# Mutating a minibinder against a Bacillus peptide ABC transporter ATP-binding protein

The starting design was a 94-residue minibinder, modelled against a largely helical surface of a Bacillus peptide ABC transporter ATP-binding protein. All structures and binding outcomes here were computed, and none was measured in an assay.

Target sequence, possibly a single domain of the protein: MKQKVQYDYLFEDELSKNVINDLGGQFKLIFDDFDKNGYLTIYQNKKELEMFLGNHVTTTELANEFTSDYFSTNKNYKVTYKSKPSLFNYERPRTVTKVKKGLFLVKQNDLILEFKYVPEIDGFRISEITYLK

Starting binder: GEALFQWLFERAVERFARKGIELTEKQKEVARILIRLLLNNPPRQRRTASPTPQDKLHASWFLIQRYLDSPQAKNGEDFDLDGFDFGFDYDLDQ

The predicted pose of the binder on its target:
Amino acid sequence: MKQKVQYDYLFEDELSKNVINDLGGQFKLIFDDFDKNGYLTIYQNKKELEMFLGNHVTTTELANEFTSDYFSTNKNYKVTYKSKPSLFNYERPRTVTKVKKGLFLVKQNDLILEFKYVPEIDGFRISEITYLK
Amino acid sequence: GEALFQWLFERAVERFARKGIELTEKQKEVARILIRLLLNNPPRQRRTASPTPQDKLHASWFLIQRYLDSPQAKNGEDFDLDGFDFGFDYDLDQ
Repeated sequence: MKQKVQYDYLFEDELSKNVINDLGGQFKLIFDDFDKNGYLTIYQNKKELEMFLGNHVTTTELANEFTSDYFSTNKNYKVTYKSKPSLFNYERPRTVTKVKKGLFLVKQNDLILEFKYVPEIDGFRISEITYLK
Repeated sequence: GEALFQWLFERAVERFARKGIELTEKQKEVARILIRLLLNNPPRQRRTASPTPQDKLHASWFLIQRYLDSPQAKNGEDFDLDGFDFGFDYDLDQ
């Protein structure tokens, strides 16, 4: 007898360690990828960085906010950062709180990452970053 | 293809060397495994956009860094793919 598995329900109800580490860890990787002149090496402009984040890591809105808040583009369209925020470290402990189905908070020190299930991509994205000072 | 694999591997070796990390031969072998997996098992999130070559470069570096930071790498253990912490967007068999 064949039973249909409801993958969307299962994904919405549980935020795995792998998802937390893989999405949360991307910000540290981005800030580690600057050359000796202080320019980002992989992405050639801020829009490419924003699209990477919005397509693979965050919601589109957060991608726009984060790139606007922390990065700038010089006259040659090269990307540098304005400031470096506190970043999630997947090697350290954190507290995971389920707010409701498809919505989780991950707290580490003064950093809170909100993870939201996004039906359009059938997966989780980071939808908010909060710094508690 | 093989040309993309070699390009990604060479860029990874160069990137970690720039960070002061000379990959051992064991670490290079794991890097090759991780890059092969990335190229053969793309993320399931193609519903929004296909990965660009830059996205693949970024992902390869991230996976290798995740390995280097893992307990199995720090303890000198043999690489265990089933125990490696992938995100939900990466599906090796499904």

The binder lay with its third helix along the target. At one end, Q54 and L57 rested on target I42, while D55 hydrogen-bonded to target Y43 and H56. In the middle, H58 and F62 settled around target Q26 and L29. Farther along, R66 formed a salt bridge with target D22, and D69 hydrogen-bonded to target Y90. Flanking contacts came from K19 in helix 1, K74 in helix 4 and the loop residues Q45, D85 and D89.

Each candidate was made from, and compared with, the baseline, meaning the best design up to that point. Residues belong to the binder unless labelled as the target's.

## 1. R15→Y + L81→F

Computationally, the binder carrying R15→Y + L81→F bound far less favorably than the starting design. R15, in helix 1, had grazed target D33, while the loop residue L81 had no lasting partner. Tyrosine removed a positive charge near an acidic residue, which may have mattered, but the candidate could not be placed reliably enough to tell. The starting design remained the baseline.

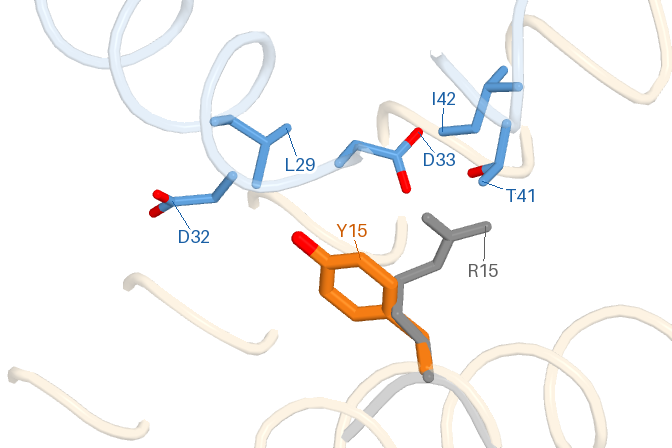
R15→Y laid onto the earlier pose near target D32, D33 and T41, with the old side chain gray, the new one orange and target residues blue. These views use one predicted model apiece and draw its polar contacts as dashes; the description keeps to bonds found in a majority of the models.

## 2. Q54→A + W61→K

The predicted change in binding for Q54→A + W61→K was a large decrease. Both sites lay in helix 3, where Q54 had rested against target I42 and Y43 and W61 had brushed target L29. No dependable pose emerged. Alanine offers little surface for packing, and lysine brings charge toward nonpolar side chains, so either could have contributed.

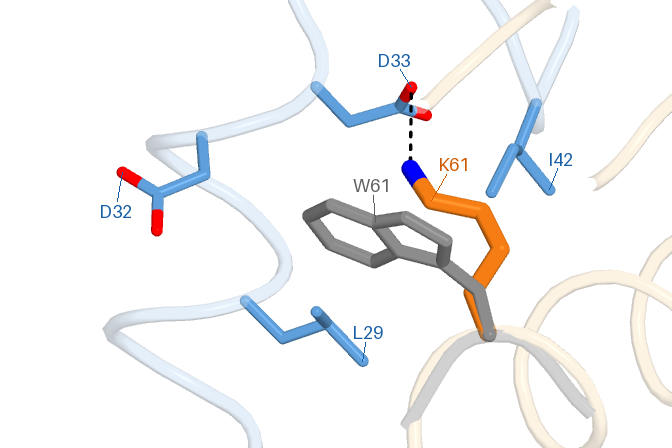
W61→K beside target L29, D32, D33 and I42.

## 3. T48→I + D69→E

With T48→I + D69→E, computed affinity fell far below the baseline's. The loop residue T48 had lightly touched target N55, and D69 had hydrogen-bonded to target Y90 while lying against target E91. The longer glutamate might have spoiled that bond or pressed like charges together, but the new pose was uncertain and isoleucine's share was unknown.

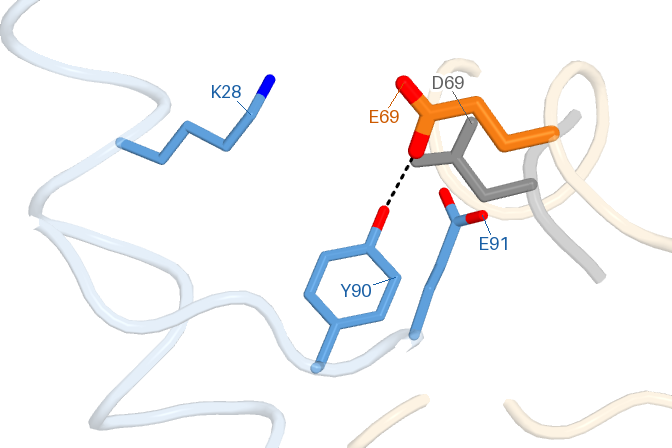
D69→E near target K28, Y90 and E91.

## 4. S50→P + P51→L

According to the prediction, S50→P + P51→L made the binder far better at holding the target. In the loop before helix 3, S50 had made no consistent contact and P51 had only grazed target H56. Now P50 grazed that histidine and L51 packed against it. The binder shifted, and D55 exchanged its hydrogen bond to target H56 for contact with target F52.

Leucine plausibly covered the ring better while the relocated proline stiffened the loop, although their effects were not separated. This candidate became the baseline.

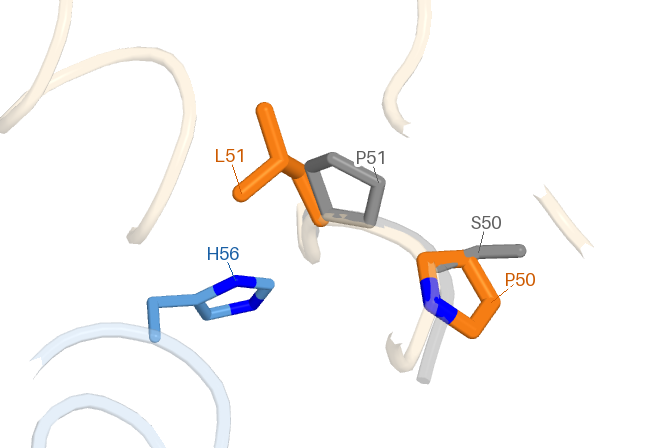
S50→P + P51→L beside target H56.

## 5. K19→Q + L51→I

For K19→Q + L51→I, predicted binding was sharply down. Glutamine preserved the hydrogen bond from position 19 to the backbone of target D32, but isoleucine scarcely reached target H56. The pose moved, and R18 gained a salt bridge to target D33. Isoleucine branches closer to the backbone than leucine and may have fitted the ring poorly, though losing the lysine's charge could also have hurt.

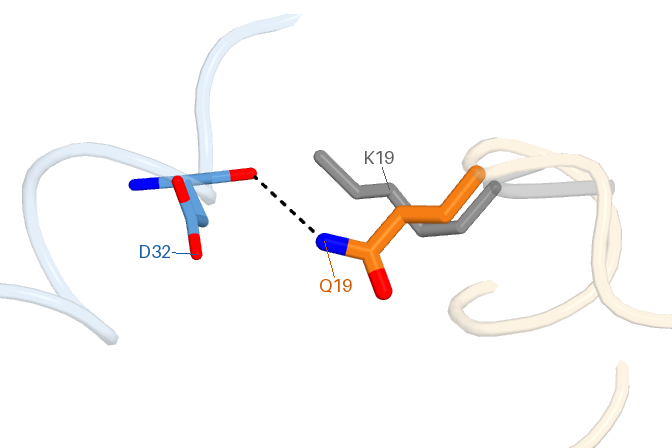
K19→Q next to target D32.

## 6. L51→H

After L51→H, the modelled binder held the target much more loosely than the baseline did. Histidine still lay against target H56, so contact alone was apparently insufficient. As the binder shifted, salt bridges from R15 to target D33 and from R66 to target D22 disappeared, while R18 gained links to target D33 and T41. This single mutation suggested that leucine's shape and nonpolar surface supported a better overall placement.

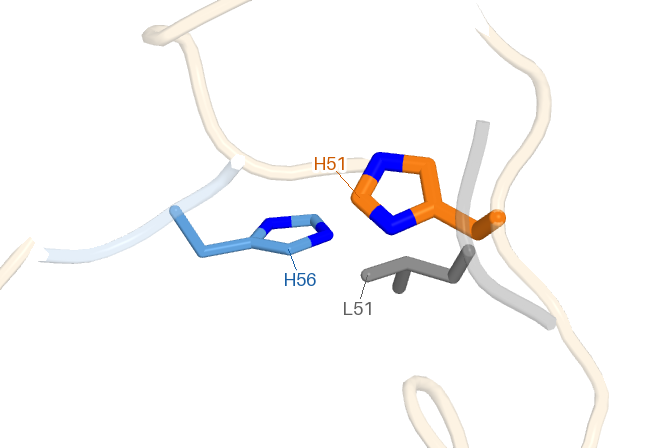
L51→H beside target H56.

## 7. T24→S + G87→D

In the calculation, the binder carrying T24→S + G87→D compared very unfavorably with the baseline. Of these loop residues, T24 had no regular partner and G87 had just reached target D22. The candidate's placement was unresolved. Aspartate could have repelled that acidic neighbor or restricted a backbone that needed glycine's flexibility, but an effect of the serine could not be excluded.

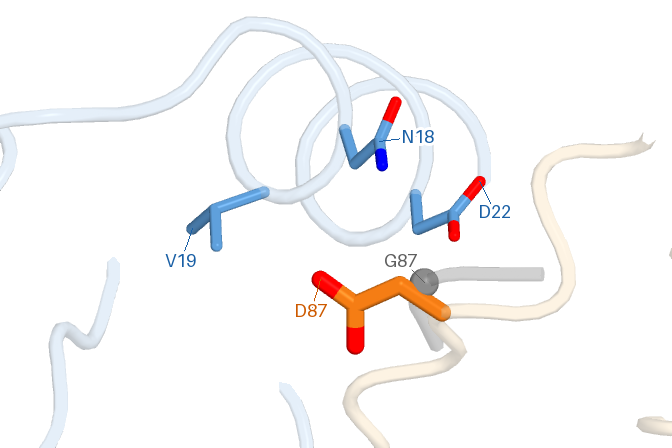
G87→D laid onto the earlier pose near target N18, V19 and D22.

## 8. F88→W + L92→F

The predicted change for F88→W + L92→F was essentially none. In the binder's tail, F88 had contacted target Q26 and F52 and hydrogen-bonded through its backbone to target D22. In a shifted pose, tryptophan kept these contacts, added packing against target D22 and H56, and bonded to that histidine's backbone. F92 reached target V5, whereas L92 had lacked a partner. The extra contacts did not explain the level result, and neither mutation was kept.

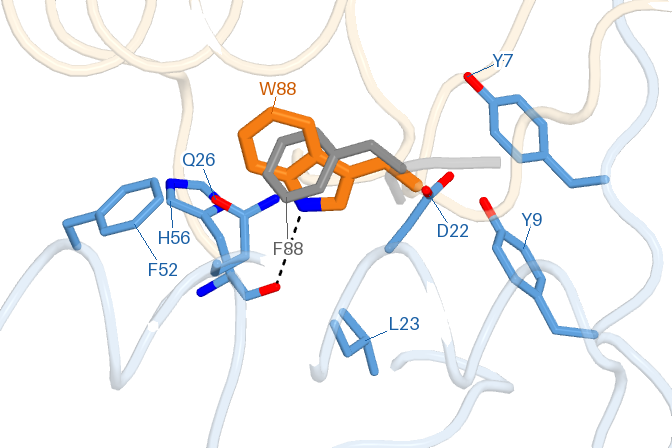
F88→W among target D22, Q26, F52 and H56.

## 9. L51→Q + L57→V

With L51→Q + L57→V, computed affinity decreased relative to the baseline. The smaller valine still met target I42 from helix 3, but glutamine only skimmed target H56. The binder moved, gaining salt bridges from K19 to target D32 and from R46 to target D22, plus a P50 backbone bond to target H56. It lost the R15 and R66 bridges, as with L51→H. That resemblance pointed toward position 51 without clearing the valine.

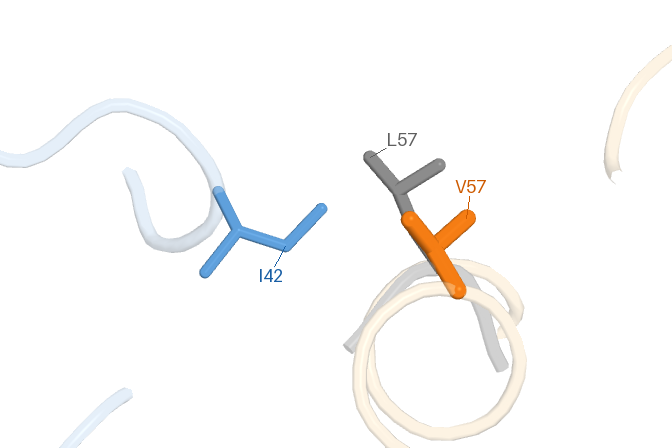
L57→V beside target I42.

## 10. F88→R

The prediction was that F88→R made the binder far worse at holding the target. Phenylalanine's packing against target Q26 and F52 vanished, as did its backbone bond to target D22. Arginine merely brushed target S16 and V19, and the altered pose brought D89 near the like charge of target D22. This site seemed to suit an aromatic ring, whether phenylalanine or tryptophan, better than a flexible charged chain.

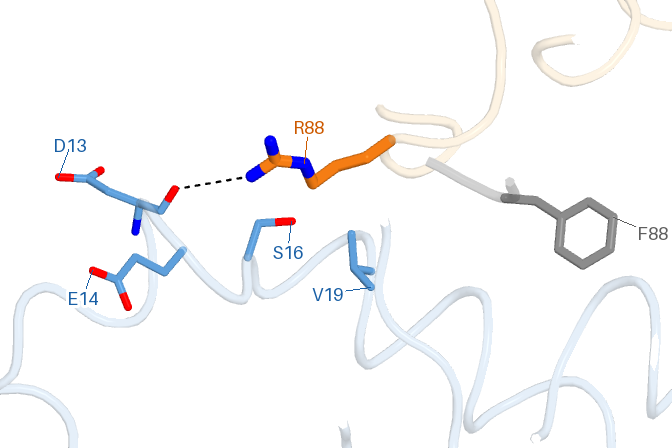
F88→R near target D13, E14, S16 and V19, with the old binder laid onto the new pose.

## 11. K19→E + R44→V

For K19→E + R44→V, modelled binding was steeply down. K19 had bonded to the backbone of target D32, and the loop residue R44 had formed a salt bridge with target D122. No trustworthy pose was obtained. Both mutations removed a positive charge facing an aspartate, and one reversed it, so poorer charge matching was a plausible cause.

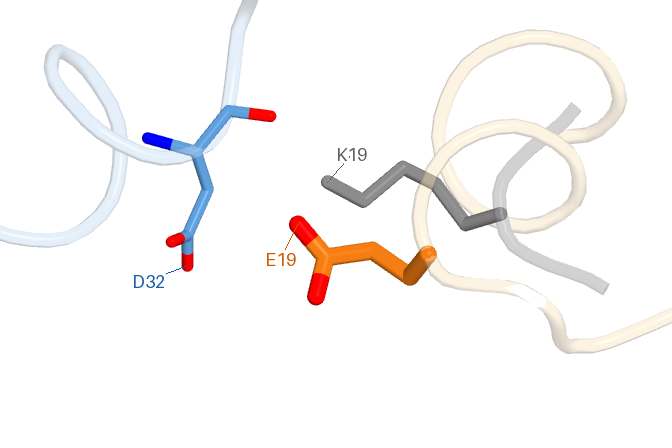
K19→E next to target D32.

## 12. R46→L

After R46→L, the binder was predicted to hold the target more tightly than the baseline did. Arginine had made only glancing contact with target E120, whereas leucine nestled against target H56. In the shifted pose, the same loop gained hydrogen bonds from the Q45 backbone to target H56 and from T48 to target R125, although R15 lost its bridge to target D33. Nonpolar packing on the histidine probably helped seat the loop. R46→L joined the baseline.

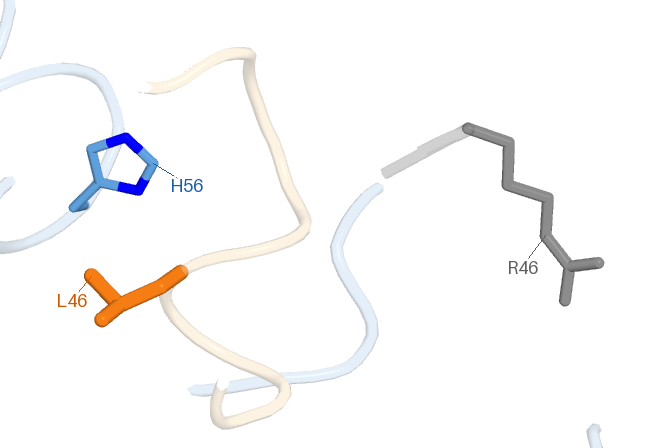
R46→L beside target H56, with the old binder laid onto the new pose.

## 13. W61→Y + D69→N

Computationally, the binder carrying W61→Y + D69→N bound much less favorably than the new baseline. Tyrosine kept tryptophan's contact with target I42 but not with target D33. Asparagine removed the like-charge pairing with target E91 and hydrogen-bonded to both it and target Y90. However, the pose shifted, F62 left target G25 and Y90, and K74 lost its salt bridge to target E91. These wider losses, attributable to neither mutation alone, may have outweighed any local relief.

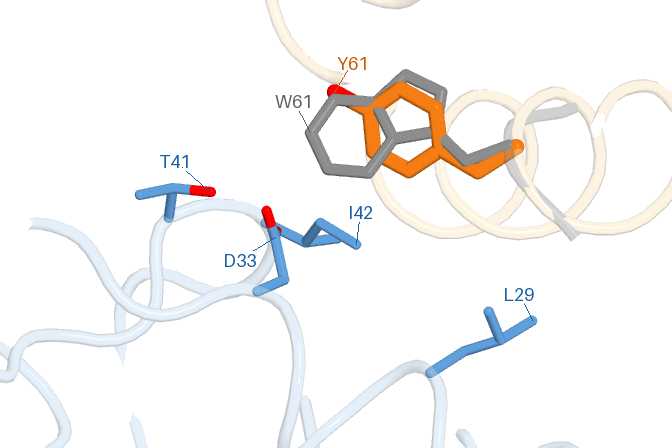
W61→Y among target L29, D33, T41 and I42.

## 14. R44→N

The computed change in binding for R44→N was a decrease. Arginine had formed a salt bridge with target D122 and hydrogen-bonded to the backbone of target I121 and D122. The shorter, neutral asparagine found no stable partner, and the neighboring Q45 lost its backbone bond to target H56. Arginine's reach and charge appeared to tether this part of the loop.

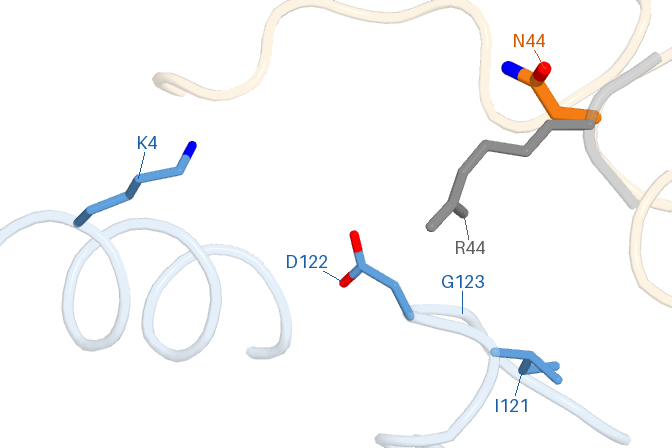
R44→N near target I121, D122 and G123.

## 15. D69→I

With D69→I, predicted affinity dropped far below the baseline's. Isoleucine's side chain could not reproduce aspartate's hydrogen bond to target Y90, and the candidate had no reliable placement. Together with the glutamate and asparagine candidates, both of which carried a second mutation, this suggested that aspartate's particular size and polarity suited the site despite the nearby target E91.

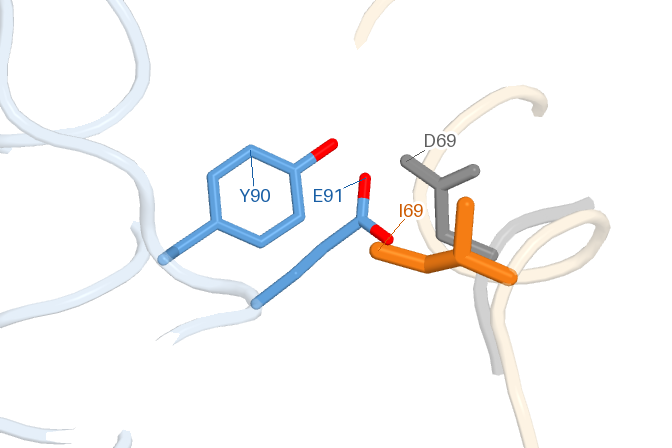
D69→I beside target Y90 and E91.

## 16. T48→S

According to the prediction, T48→S left the binder about as good at holding the target. Serine retained a hydroxyl and the hydrogen bond to target R125, but gave up threonine's packing against target I121 and its bond to the backbone of target N55. Those lost contacts apparently contributed little. The baseline kept threonine.

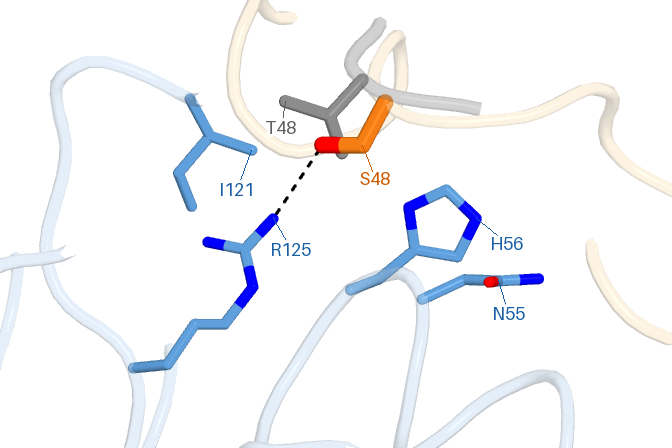
T48→S among target N55, H56, I121 and R125.

## 17. Q45→Y + W61→I

For Q45→Y + W61→I, predicted binding was up. Tyrosine kept glutamine's contact with target L23 and the backbone bond to target H56. It exchanged a hydrogen bond to target R125 for one to target Q26, and added packing against target D22 and H56. Isoleucine stayed on target I42 and traded the charged target D33 for the nonpolar target L29. Elsewhere, L46 reached target F52 and binder Y90 met target K4.

A broad ring with a bonding hydroxyl and a better hydrophobic match on helix 3 could each have helped. Both mutations entered the baseline.

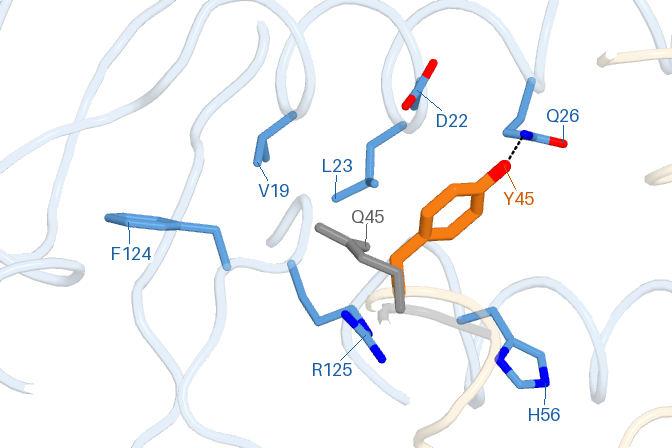
Q45→Y among target D22, L23, Q26, H56 and R125.

## 18. R18→A + D89→L

After R18→A + D89→L, the modelled binder held on about as tightly as the baseline. R18, in helix 1, had only grazed target T41, and alanine made no persistent contact. Position 89 lacked a steady partner before and after, while its neighbor, binder Y90, lost contact with target K4. Both sites seemed peripheral in this pose, and the mutations were not carried forward.

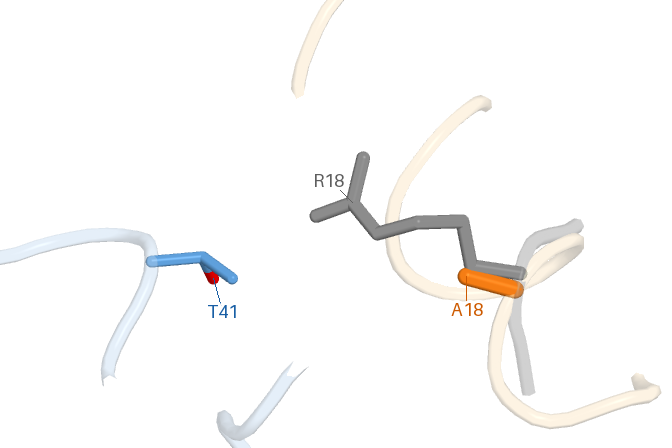
R18→A near target T41.

## 19. F62→D + Y90→I

In the calculation, the binder carrying F62→D + Y90→I bound far less favorably than the baseline. F62 had spanned target D22, G25, Q26, L29 and Y90, while the binder's own Y90 had rested on target K4. Neither replacement kept a lasting contact. As the pose shifted, L57 left target I42, I61 left target L29, and R66 lost its bridge to target D22. Replacing a central ring with a small acid was the likelier cause, although it was not tested alone.

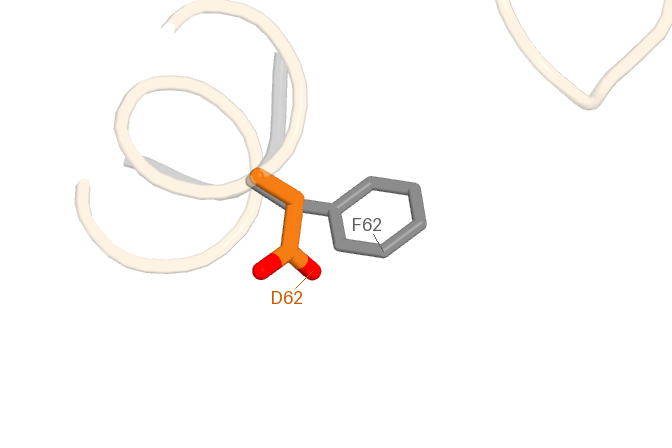
F62→D with the old binder laid onto the new pose and no target residue close enough to be drawn.

## The best design and what the target wants

Candidate 17 was the best overall, with predicted binding far better than the start's and a confidently modelled interface. It carried Q45→Y + R46→L + S50→P + P51→L + W61→I.

Final binder: GEALFQWLFERAVERFARKGIELTEKQKEVARILIRLLLNNPPRYLRTAPLTPQDKLHASIFLIQRYLDSPQAKNGEDFDLDGFDFGFDYDLDQ

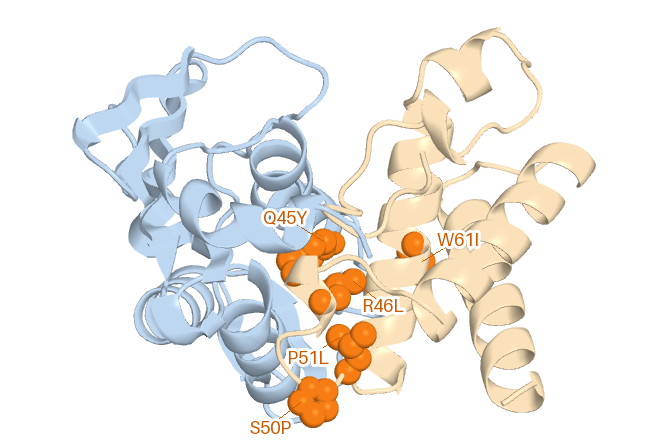
The whole final complex, with the target pale blue, the binder pale orange and the side chains that differ from the start as orange spheres.

The predictions favored a third helix that covered target L29 and I42 with aliphatic side chains at 57 and 61, beside an aromatic ring at 62. Q54, D55 and H58 added packing and hydrogen bonds around target Y43 and Q26, though none was tested alone. In the preceding loop, the favored arrangement surrounded target H56 with leucines at 46 and 51 and a tyrosine at 45. The leucines had support from single mutations, whereas Y45, P50 and I61 arrived only in pairs.

Around this core, the predictions favored positive side chains facing target acids, most clearly R44 at target D122. R15, K19, R66 and K74 followed the same pattern at target D33, D32, D22 and E91, respectively. Position 69 was the exception, faring best as an aspartate bonded to target Y90.

The predictions argued against putting charge at 61 or 62, swapping L51 for a polar or differently branched residue, and removing R44's reach and charge. They also disfavored arginine in place of the ring at 88, even though F88 was not among the final model's main contacts. Extra contacts did not guarantee better predicted binding, and local gains often came with losses elsewhere when the binder shifted.